# A nanobody against a Tolumonas DUF2835 family protein

An arginine sits in a loop of this target, a DUF2835 family protein from Tolumonas, just after an aspartate and an asparagine. That polar loop and a set of strands bearing hydrophobic side chains formed the site for a 116-residue nanobody.

Target sequence: MNVFMIYTFRIDISSDDVLKFYQGTLEAISVVSEQGARLQFPFYHLRPFISKIGIKGRFRMVIDTDNRISVIEQIS

Starting nanobody: QVQLVESGGGLVRTGGSLRLSCAASGSISSDALMKWYRQAPGLQREWIATINSGRLIVYASSVEGRFTGSRENEETVYLYLNNLEPEDTAVYYCEVYLPSTSRSYWGQGTQVTVSS

The predicted pose of the binder on its target:
């Protein structure tokens, strides 16, 4: 796997807002990375991180040389 | 061979909004990258956003969240321009990059003019 770029960012989405994604009202999430780039990507990438309080934490996104999301992981 | 047609440009007042469209035809692979650029008179072409096939969108900081991209399918993307300012006046271009062949294709552009 060849890494193209790494972005880090914070997510703070309430459980009510998570419900909006399940209801299909919203499909994508938009964040400003700590590197300065604004990113927008499908919500389903965050499903593993859903808890009773929503989604809250700091995340790392790795993009490969084919410009695809290789992994998103919670780092704090 | 790929052909691109941008549309949706026009004349709007400061604070207005437009939706630009880019439609590709021809042999488009499912991994095609679609990108938006603009060029104001006398300036270099400026990258605005890249939309990959998985709908990851990366935006240039220069547009400060006022522009939102979307990808309808492998051949069609939109760029929503909000809170337009006179400085956004430019010809807006779409590029399709095919990673498998390392080829790029460009449209002829669509004019956006923002009046004060």
């Amino acid at each position: 796997m060849n890494v193209f770029m790494i972005y880090t960012f914070r997510i703070d989405i309430s459980s009510d807002d998570v419900l909006k994604f399940y209801q299909g009202t919203l499909e994508a999430i938009s964040v400003v990375s700590e590197q300065g780039a604004r990113l927008q990507f499908p919500f389903y990438h965050l499903r593993p991180f859903i808890s009773k309080i929503g989604i809250k934490g700091r995340f790392r996104m790795v993009i490969d040389t084919d410009n695809r999301i290789s992994v998103i992981e919670q780092i704090s | 061979q790929v052909q691109l047609v941008e549309s949706g440009g026009g004349l709007v007042r400061t604070g207005g909004s437009l939706r630009l469209s880019c439609a590709a035809s021809g042999s488009i692979s499912s991994d095609a990258l679609m990108k938006w650029y603009r060029q104001a008179p006398g300036l270099q072409r400026e990258w605005i956003a890249t939309i990959n096939s998985g709908r990851l969108i990366v935006y240039a900081s220069s547009v400060e969240g006022r522009f939102t991209g979307s990808r309808e399918n492998e051949e069609t993307v939109y760029l929503y321009l909000n809170n337009l300012e006179p400085e956004d006046t430019a010809v807006y271009y779409c590029e399709v990059y095919l990673p498998s062949t390392s080829r790029s294709y460009w449209g002829q552009g669509t004019q956006v003019t923002v009046s004060s």

All structures and binding outcomes here were computed, and none was measured. Residues are numbered sequentially along each chain, not by an antibody scheme.

The starting nanobody bound mainly through CDR2. Its Ile57 and Tyr59 made backbone hydrogen bonds with target Gln40 and Arg38, much as neighboring strands pair in a sheet. Binder Leu56 lay against target Phe41, Ile63 and Ile69, while binder Leu33 and Asn52 met target Asn67. Each trial made substitutions in the parent sequence, meaning the best design up to that point.

## Trial 1: R55I, I57F, Y59Q

Binding-wise, this variant was predicted to be severely impaired. In the parent, CDR2 residue Arg55 rested on target Pro42, while Ile57 and Tyr59 paired with the target strand. The variant could not be placed reliably. Changing both pairing residues may have disturbed the strand, but no single substitution could be blamed.

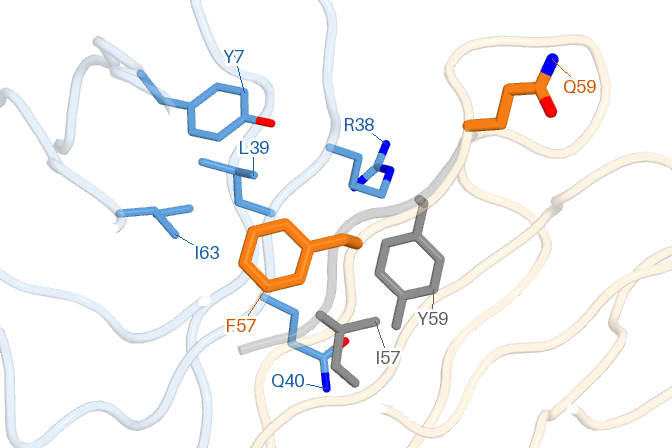
I57F and Y59Q laid onto the parent's pose near target Arg38, Leu39 and Gln40, with old side chains gray, new ones orange and target residues blue. Dashes in these pictures mark polar contacts in a single prediction; the text follows the consensus of the predictions, so the two can differ.

## Trial 2: N52D, G54E, L56N

After these CDR2 substitutions, the binder showed a large predicted loss in affinity. Binder Asn52 had hydrogen-bonded to the backbone of target Asn67, Gly54 had grazed target Pro42, and Leu56 had filled a hydrophobic patch. No dependable pose emerged. A polar asparagine plausibly suited that patch poorly, though the added negative charges could also have mattered.

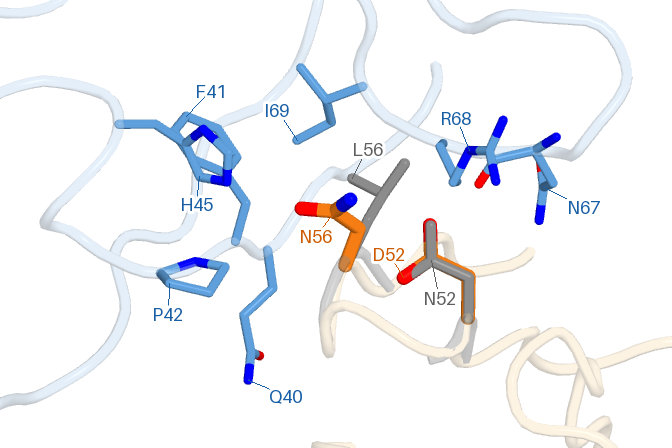
L56N and N52D laid onto the parent's pose near target Phe41, Asn67 and Ile69.

## Trial 3: G54Y, L56E

Once these substitutions were made, the binder was expected to hold the target more loosely. Binder Tyr54 leaned on target Arg68. Glu56 formed a salt bridge with that arginine and hydrogen bonds to target His45 and the Ile69 backbone. It still touched Ile69, but lacked leucine's contacts with Phe41 and Ile63. The new polar bonds apparently did not repay the lost hydrophobic burial.

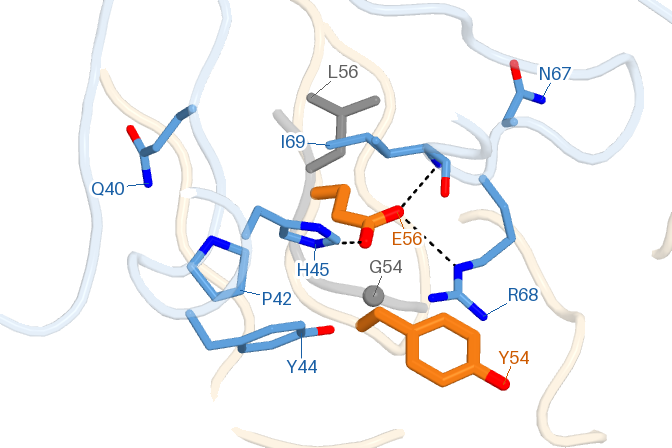
L56E and G54Y with target His45, Arg68 and Ile69.

## Trial 4: R55G, I57T, V58Y

The prediction for this set was strongly affinity-reducing. Binder Arg55, Ile57 and Val58 had lain against target Pro42, Gln40 and Leu39, respectively, and the variant had no trustworthy placement. Tyrosine may have been too bulky beside Leu39, or threonine a poorer neighbor for Gln40, but their effects could not be separated from glycine's.

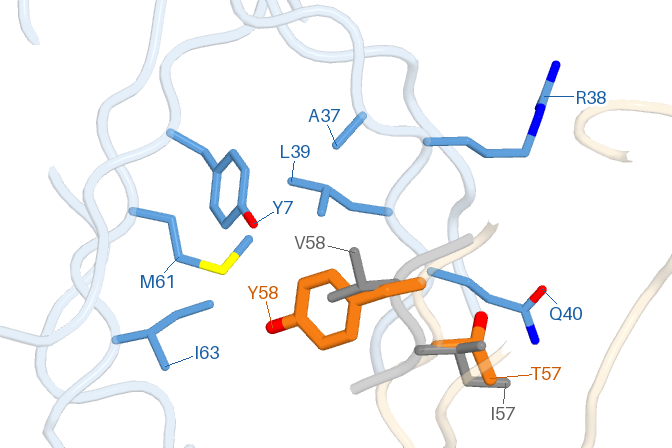
V58Y and I57T laid onto the parent's pose near target Tyr7, Leu39 and Gln40.

## Trial 5: L56V, I57P, Y59F

Modelled binding by this variant trailed far behind that of the parent sequence, and its pose was unresolved. Proline has no backbone amide hydrogen to donate, so Pro57 was a likely obstacle to pairing with target Gln40. Valine also shortened the reach of binder position 56, and Phe59 lacked the hydroxyl with which tyrosine could bond to Gln40.

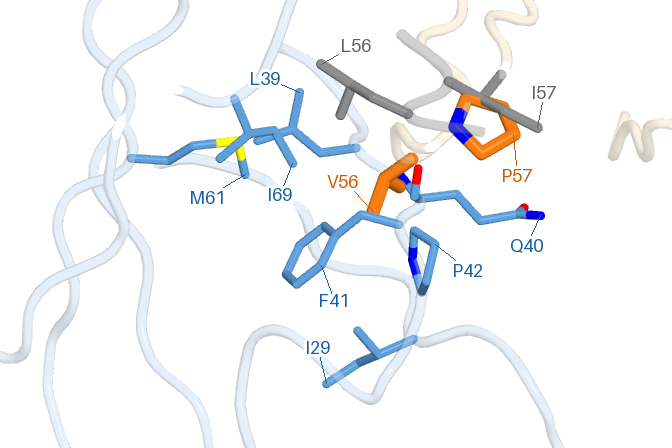
L56V and I57P laid onto the parent's pose near target Gln40, Phe41 and Ile69.

## Trial 6: V58I

With V58I, the binder appeared in the prediction to bind more tightly. In CDR2, Val58 had contacted target Leu39; isoleucine kept that contact and also reached target Tyr7. Its extra carbon probably filled spare room while preserving the branched shape that favors a strand. V58I was carried into the parent sequence.

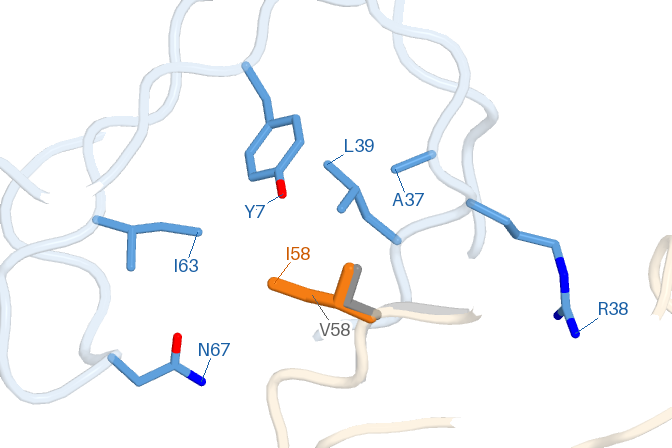
V58I with target Tyr7, Leu39 and Ile63.

## Trial 7: N52S, L56A

Predicted binding was impaired in this variant, which adopted a different pose. Binder Asn52 had bonded to the target Asn67 backbone, and Leu56 had lain against Ile63 and Ile69. Now Ser52 only brushed target Asp12, and Ala56 skimmed Ile13, Ile29, Ser30 and Val31. Shrinking both side chains seemingly removed anchors that had held CDR2 at its site.

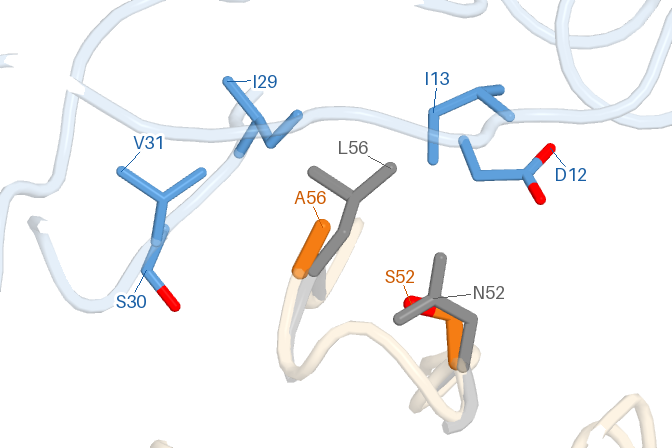
L56A and N52S, with the parent binder laid onto the new pose near target Asp12, Ile13 and Ile29.

## Trial 8: T50P, L56M, I58V

These CDR2 substitutions brought a large computed loss in affinity and left the pose uncertain. Binder Thr50 had only glanced off target Asn67, but proline there could have distorted the nanobody's own strand. Methionine put a more flexible chain against target Ile63 and Ile69, and Val58 reversed the gain from trial 6. Any of these could have contributed.

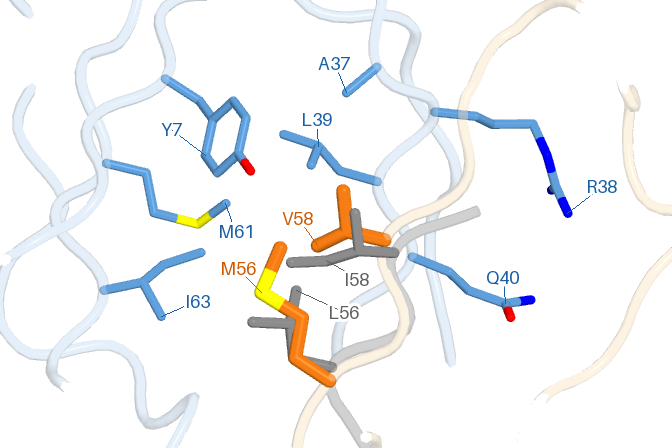
L56M and I58V with target Tyr7, Leu39 and Ile63.

## Trial 9: G54E, Y59S, P99Y

With these substitutions in place, the binder was expected to grip the target more tightly. Where binder Gly54 had grazed target Pro42, Glu54 formed a salt bridge with Arg68, as did binder Asp31 in CDR1. In CDR3, Pro99 had scarcely reached target Asp66, whereas Tyr99 lay against it and hydrogen-bonded to its backbone. Ser59 kept the backbone pairing with target Arg38 but gave up tyrosine's side-chain contacts with Arg38 and Gln40.

Binder Ser61 also met target Gly36. In exchange, binder Asn52 lost its packing against Asn67, Leu56 lost Ile63, and the backbone of framework Phe67 lost a hydrogen bond to Arg38. Better engagement of the polar loop probably outweighed these losses, though this trial isolated no substitution. All three were carried forward, including G54E, which had fared poorly in different company in trial 2.

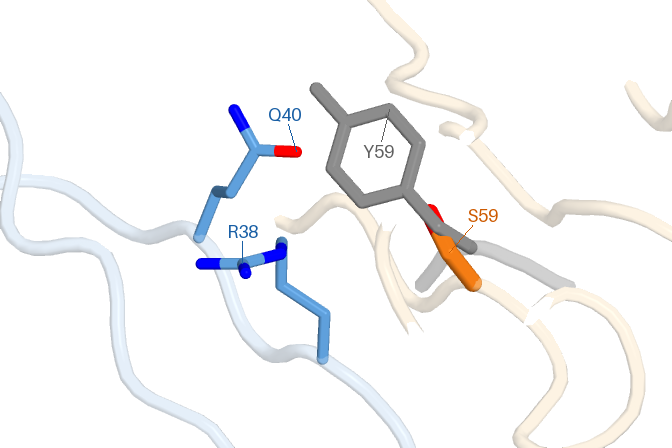
Y59S with target Arg38 and Gln40.

## Trial 10: T50Y, E54L, I57L

This combination was predicted to be sharply affinity-reducing, and it yielded no reliable complex. Leucine at binder position 54 could not keep the salt bridge with target Arg68. Tyr50 added bulk near target Asn67, and Leu57 changed the branching of a residue paired with Gln40. The lost charge was a plausible cause, but not the only candidate.

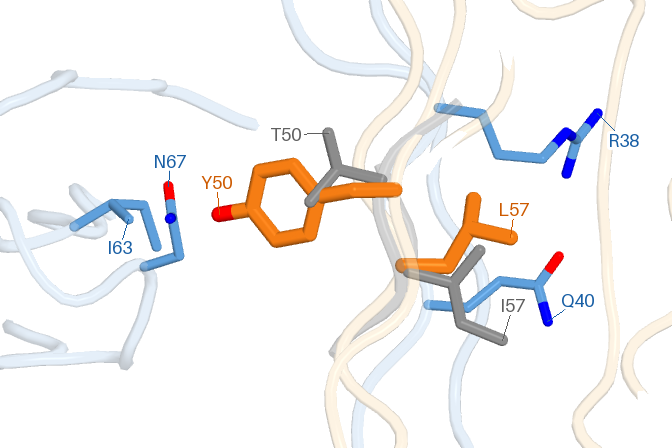
I57L and T50Y with target Arg38, Gln40 and Asn67.

## Trial 11: M34F, R55G

Computed binding by this variant surpassed that of the parent sequence. Binder position 34, in CDR1, made no lasting target contact as methionine or phenylalanine. Arg55 had rested on target Pro42, while Gly55 only skimmed Gln40, Phe41 and Pro42. Next door, binder Leu56 regained Ile63.

Glycine may have let CDR2 settle closer, or Phe34 may have adjusted the nanobody's core; the contacts did not decide between these. Both were carried forward. The presence of R55G in trial 4 had therefore been a poor guide to its prospects.

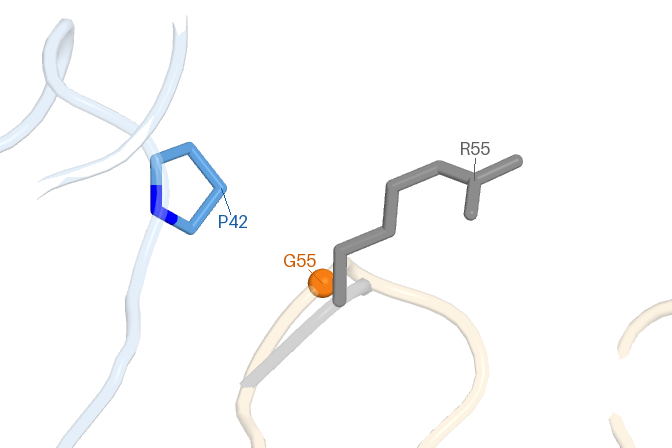
R55G with target Pro42.

## Trial 12: G55S, L56F, Y99T

With these substitutions, the modelled binder appeared to bind far less tightly. Binder Ser55 made the same faint contacts as glycine. Phe56 kept leucine's partners, target Met61, Ile63 and Ile69, and added Leu39 and Phe41, while Thr99 lost tyrosine's hold on Asp66. Broader hydrophobic contact thus did not rescue the design. The lost CDR3 contact, crowding by the ring or a less flexible position 55 could each have played a part.

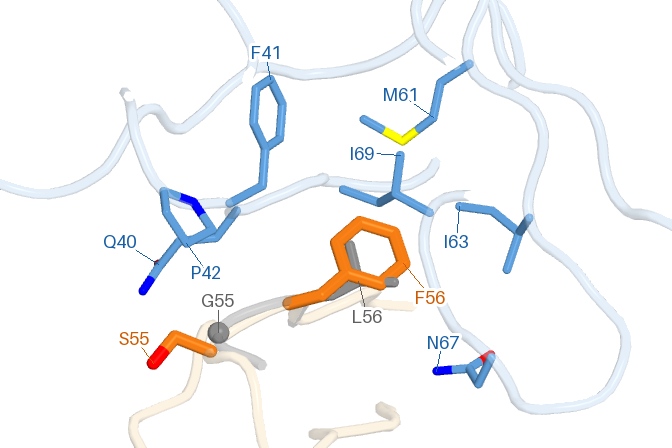
L56F and G55S with target Phe41, Met61, Ile63 and Ile69.

## Trial 13: L33R, L56Y

Predicted binding was severely impaired for this pair, and the pose shifted. In CDR1, Arg33 traded leucine's contact with target Asn67 for a salt bridge with Asp66. Binder Tyr56 left Met61 and Ile63 to lie against Phe41, Pro42, His45 and Ile69. It hydrogen-bonded to Tyr44 and His45, and through its backbone to Asn67.

Meanwhile, binder Glu54 lost target Arg68, and Tyr99 lost its hydrogen bond to the Asp66 backbone. The new interactions seemingly came at the expense of more valuable ones.

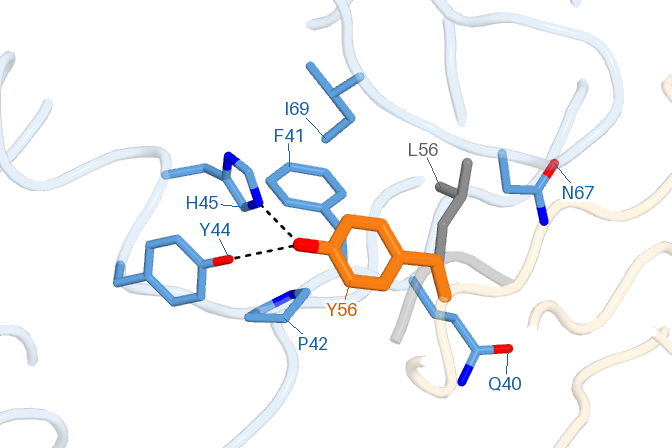
L56Y with target Phe41, Tyr44, His45 and Ile69.

## Trial 14: G55V

After G55V, the binder showed a steep drop in computed affinity. Glycine had made only light contacts, whereas Val55 pressed on target Ile69 and bonded through its backbone to Asn67. The pose shifted: binder Glu54 left Arg68 for His45, and Leu56 lost Met61 and paired with Gln40. This lone substitution suggested that a side chain branching next to the backbone forced CDR2 into a less favorable position.

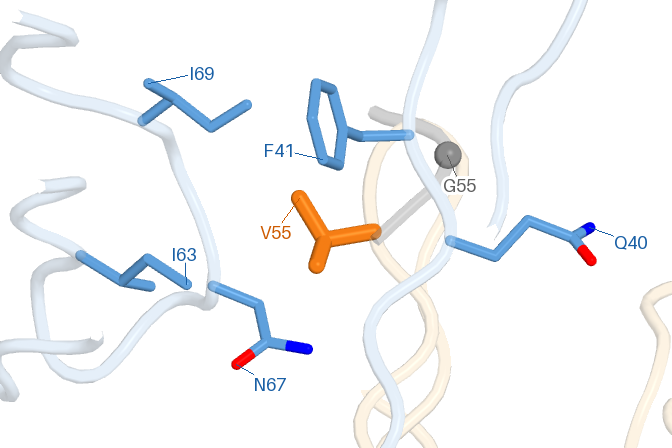
G55V, with the parent binder laid onto the new pose near target Gln40, Asn67 and Ile69.

## Trial 15: Y99W

Once Y99W was made, the binder was predicted to hold the target more loosely. Tryptophan still lay against target Asp66, but did not reproduce tyrosine's hydrogen bond to its backbone. Binder Thr50 gained contact with Asn67, while Asp31 lost its salt bridge with Arg68. Tyrosine's value here probably came from a well-placed hydrogen bond as well as its ring.

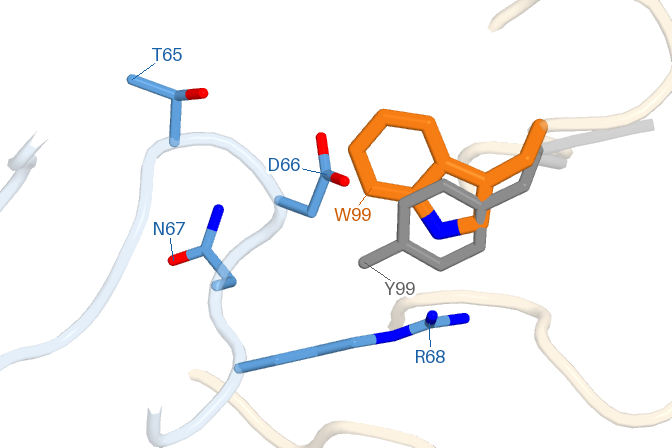
Y99W with target Asp66, Asn67 and Arg68.

## Trial 16: E54F

E54F was computed to be strongly affinity-reducing. Binder Phe54 still lay against target Arg68 but could not form a salt bridge, and Leu56 lost Met61. Because this substitution came alone, it offered the clearest evidence that Arg68 was better served by a negative charge than by an aromatic ring.

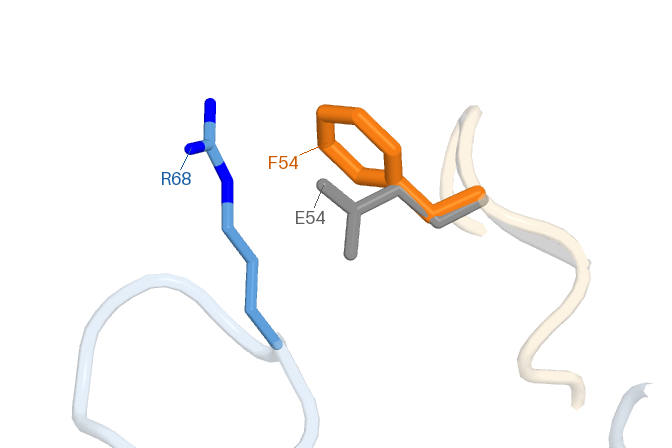
E54F with target Arg68.

## The resulting design

The best design was that of trial 11, carrying M34F, G54E, R55G, V58I, Y59S and P99Y. Its interface was modelled with confidence, and its predicted binding was far better than that of the starting nanobody.

Final sequence: QVQLVESGGGLVRTGGSLRLSCAASGSISSDALFKWYRQAPGLQREWIATINSEGLIISASSVEGRFTGSRENEETVYLYLNNLEPEDTAVYYCEVYLYSTSRSYWGQGTQVTVSS

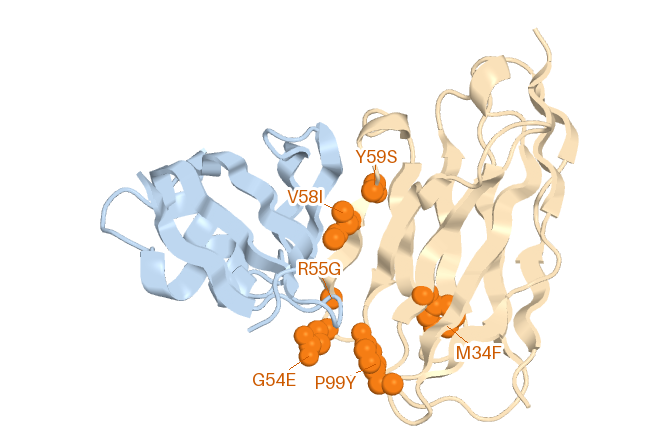
The whole final complex, with the target pale blue, the binder pale orange and the side chains that differ from the start shown as orange spheres.

## What this target wants from a binder

The predictions favored a CDR2 strand whose positions 57 and 59 paired through their backbones with target Gln40 and Arg38. Isoleucine was retained at 57, and serine sufficed at 59. Beside them, aliphatic side chains suited the hydrophobic surface: binder Ile58 against Tyr7 and Leu39, and Leu56 against Met61, Ile63 and Ile69. Every variant replacing Leu56 or Ile57 fared worse, although each also carried other substitutions.

At the polar loop, the predictions favored binder Glu54, supported by Asp31, opposite target Arg68. They also favored Tyr99 bonding to the Asp66 backbone, with Leu33 and Asn52 kept beside Asn67 and glycine at binder position 55.

The clearest things to avoid were valine at 55, phenylalanine in place of the charge at 54, and tryptophan at 99. Proline at 50 or 57 was suspect on less direct evidence. Added contacts did not improve predicted binding when they displaced Leu56 from its patch or pulled the binder off Arg68.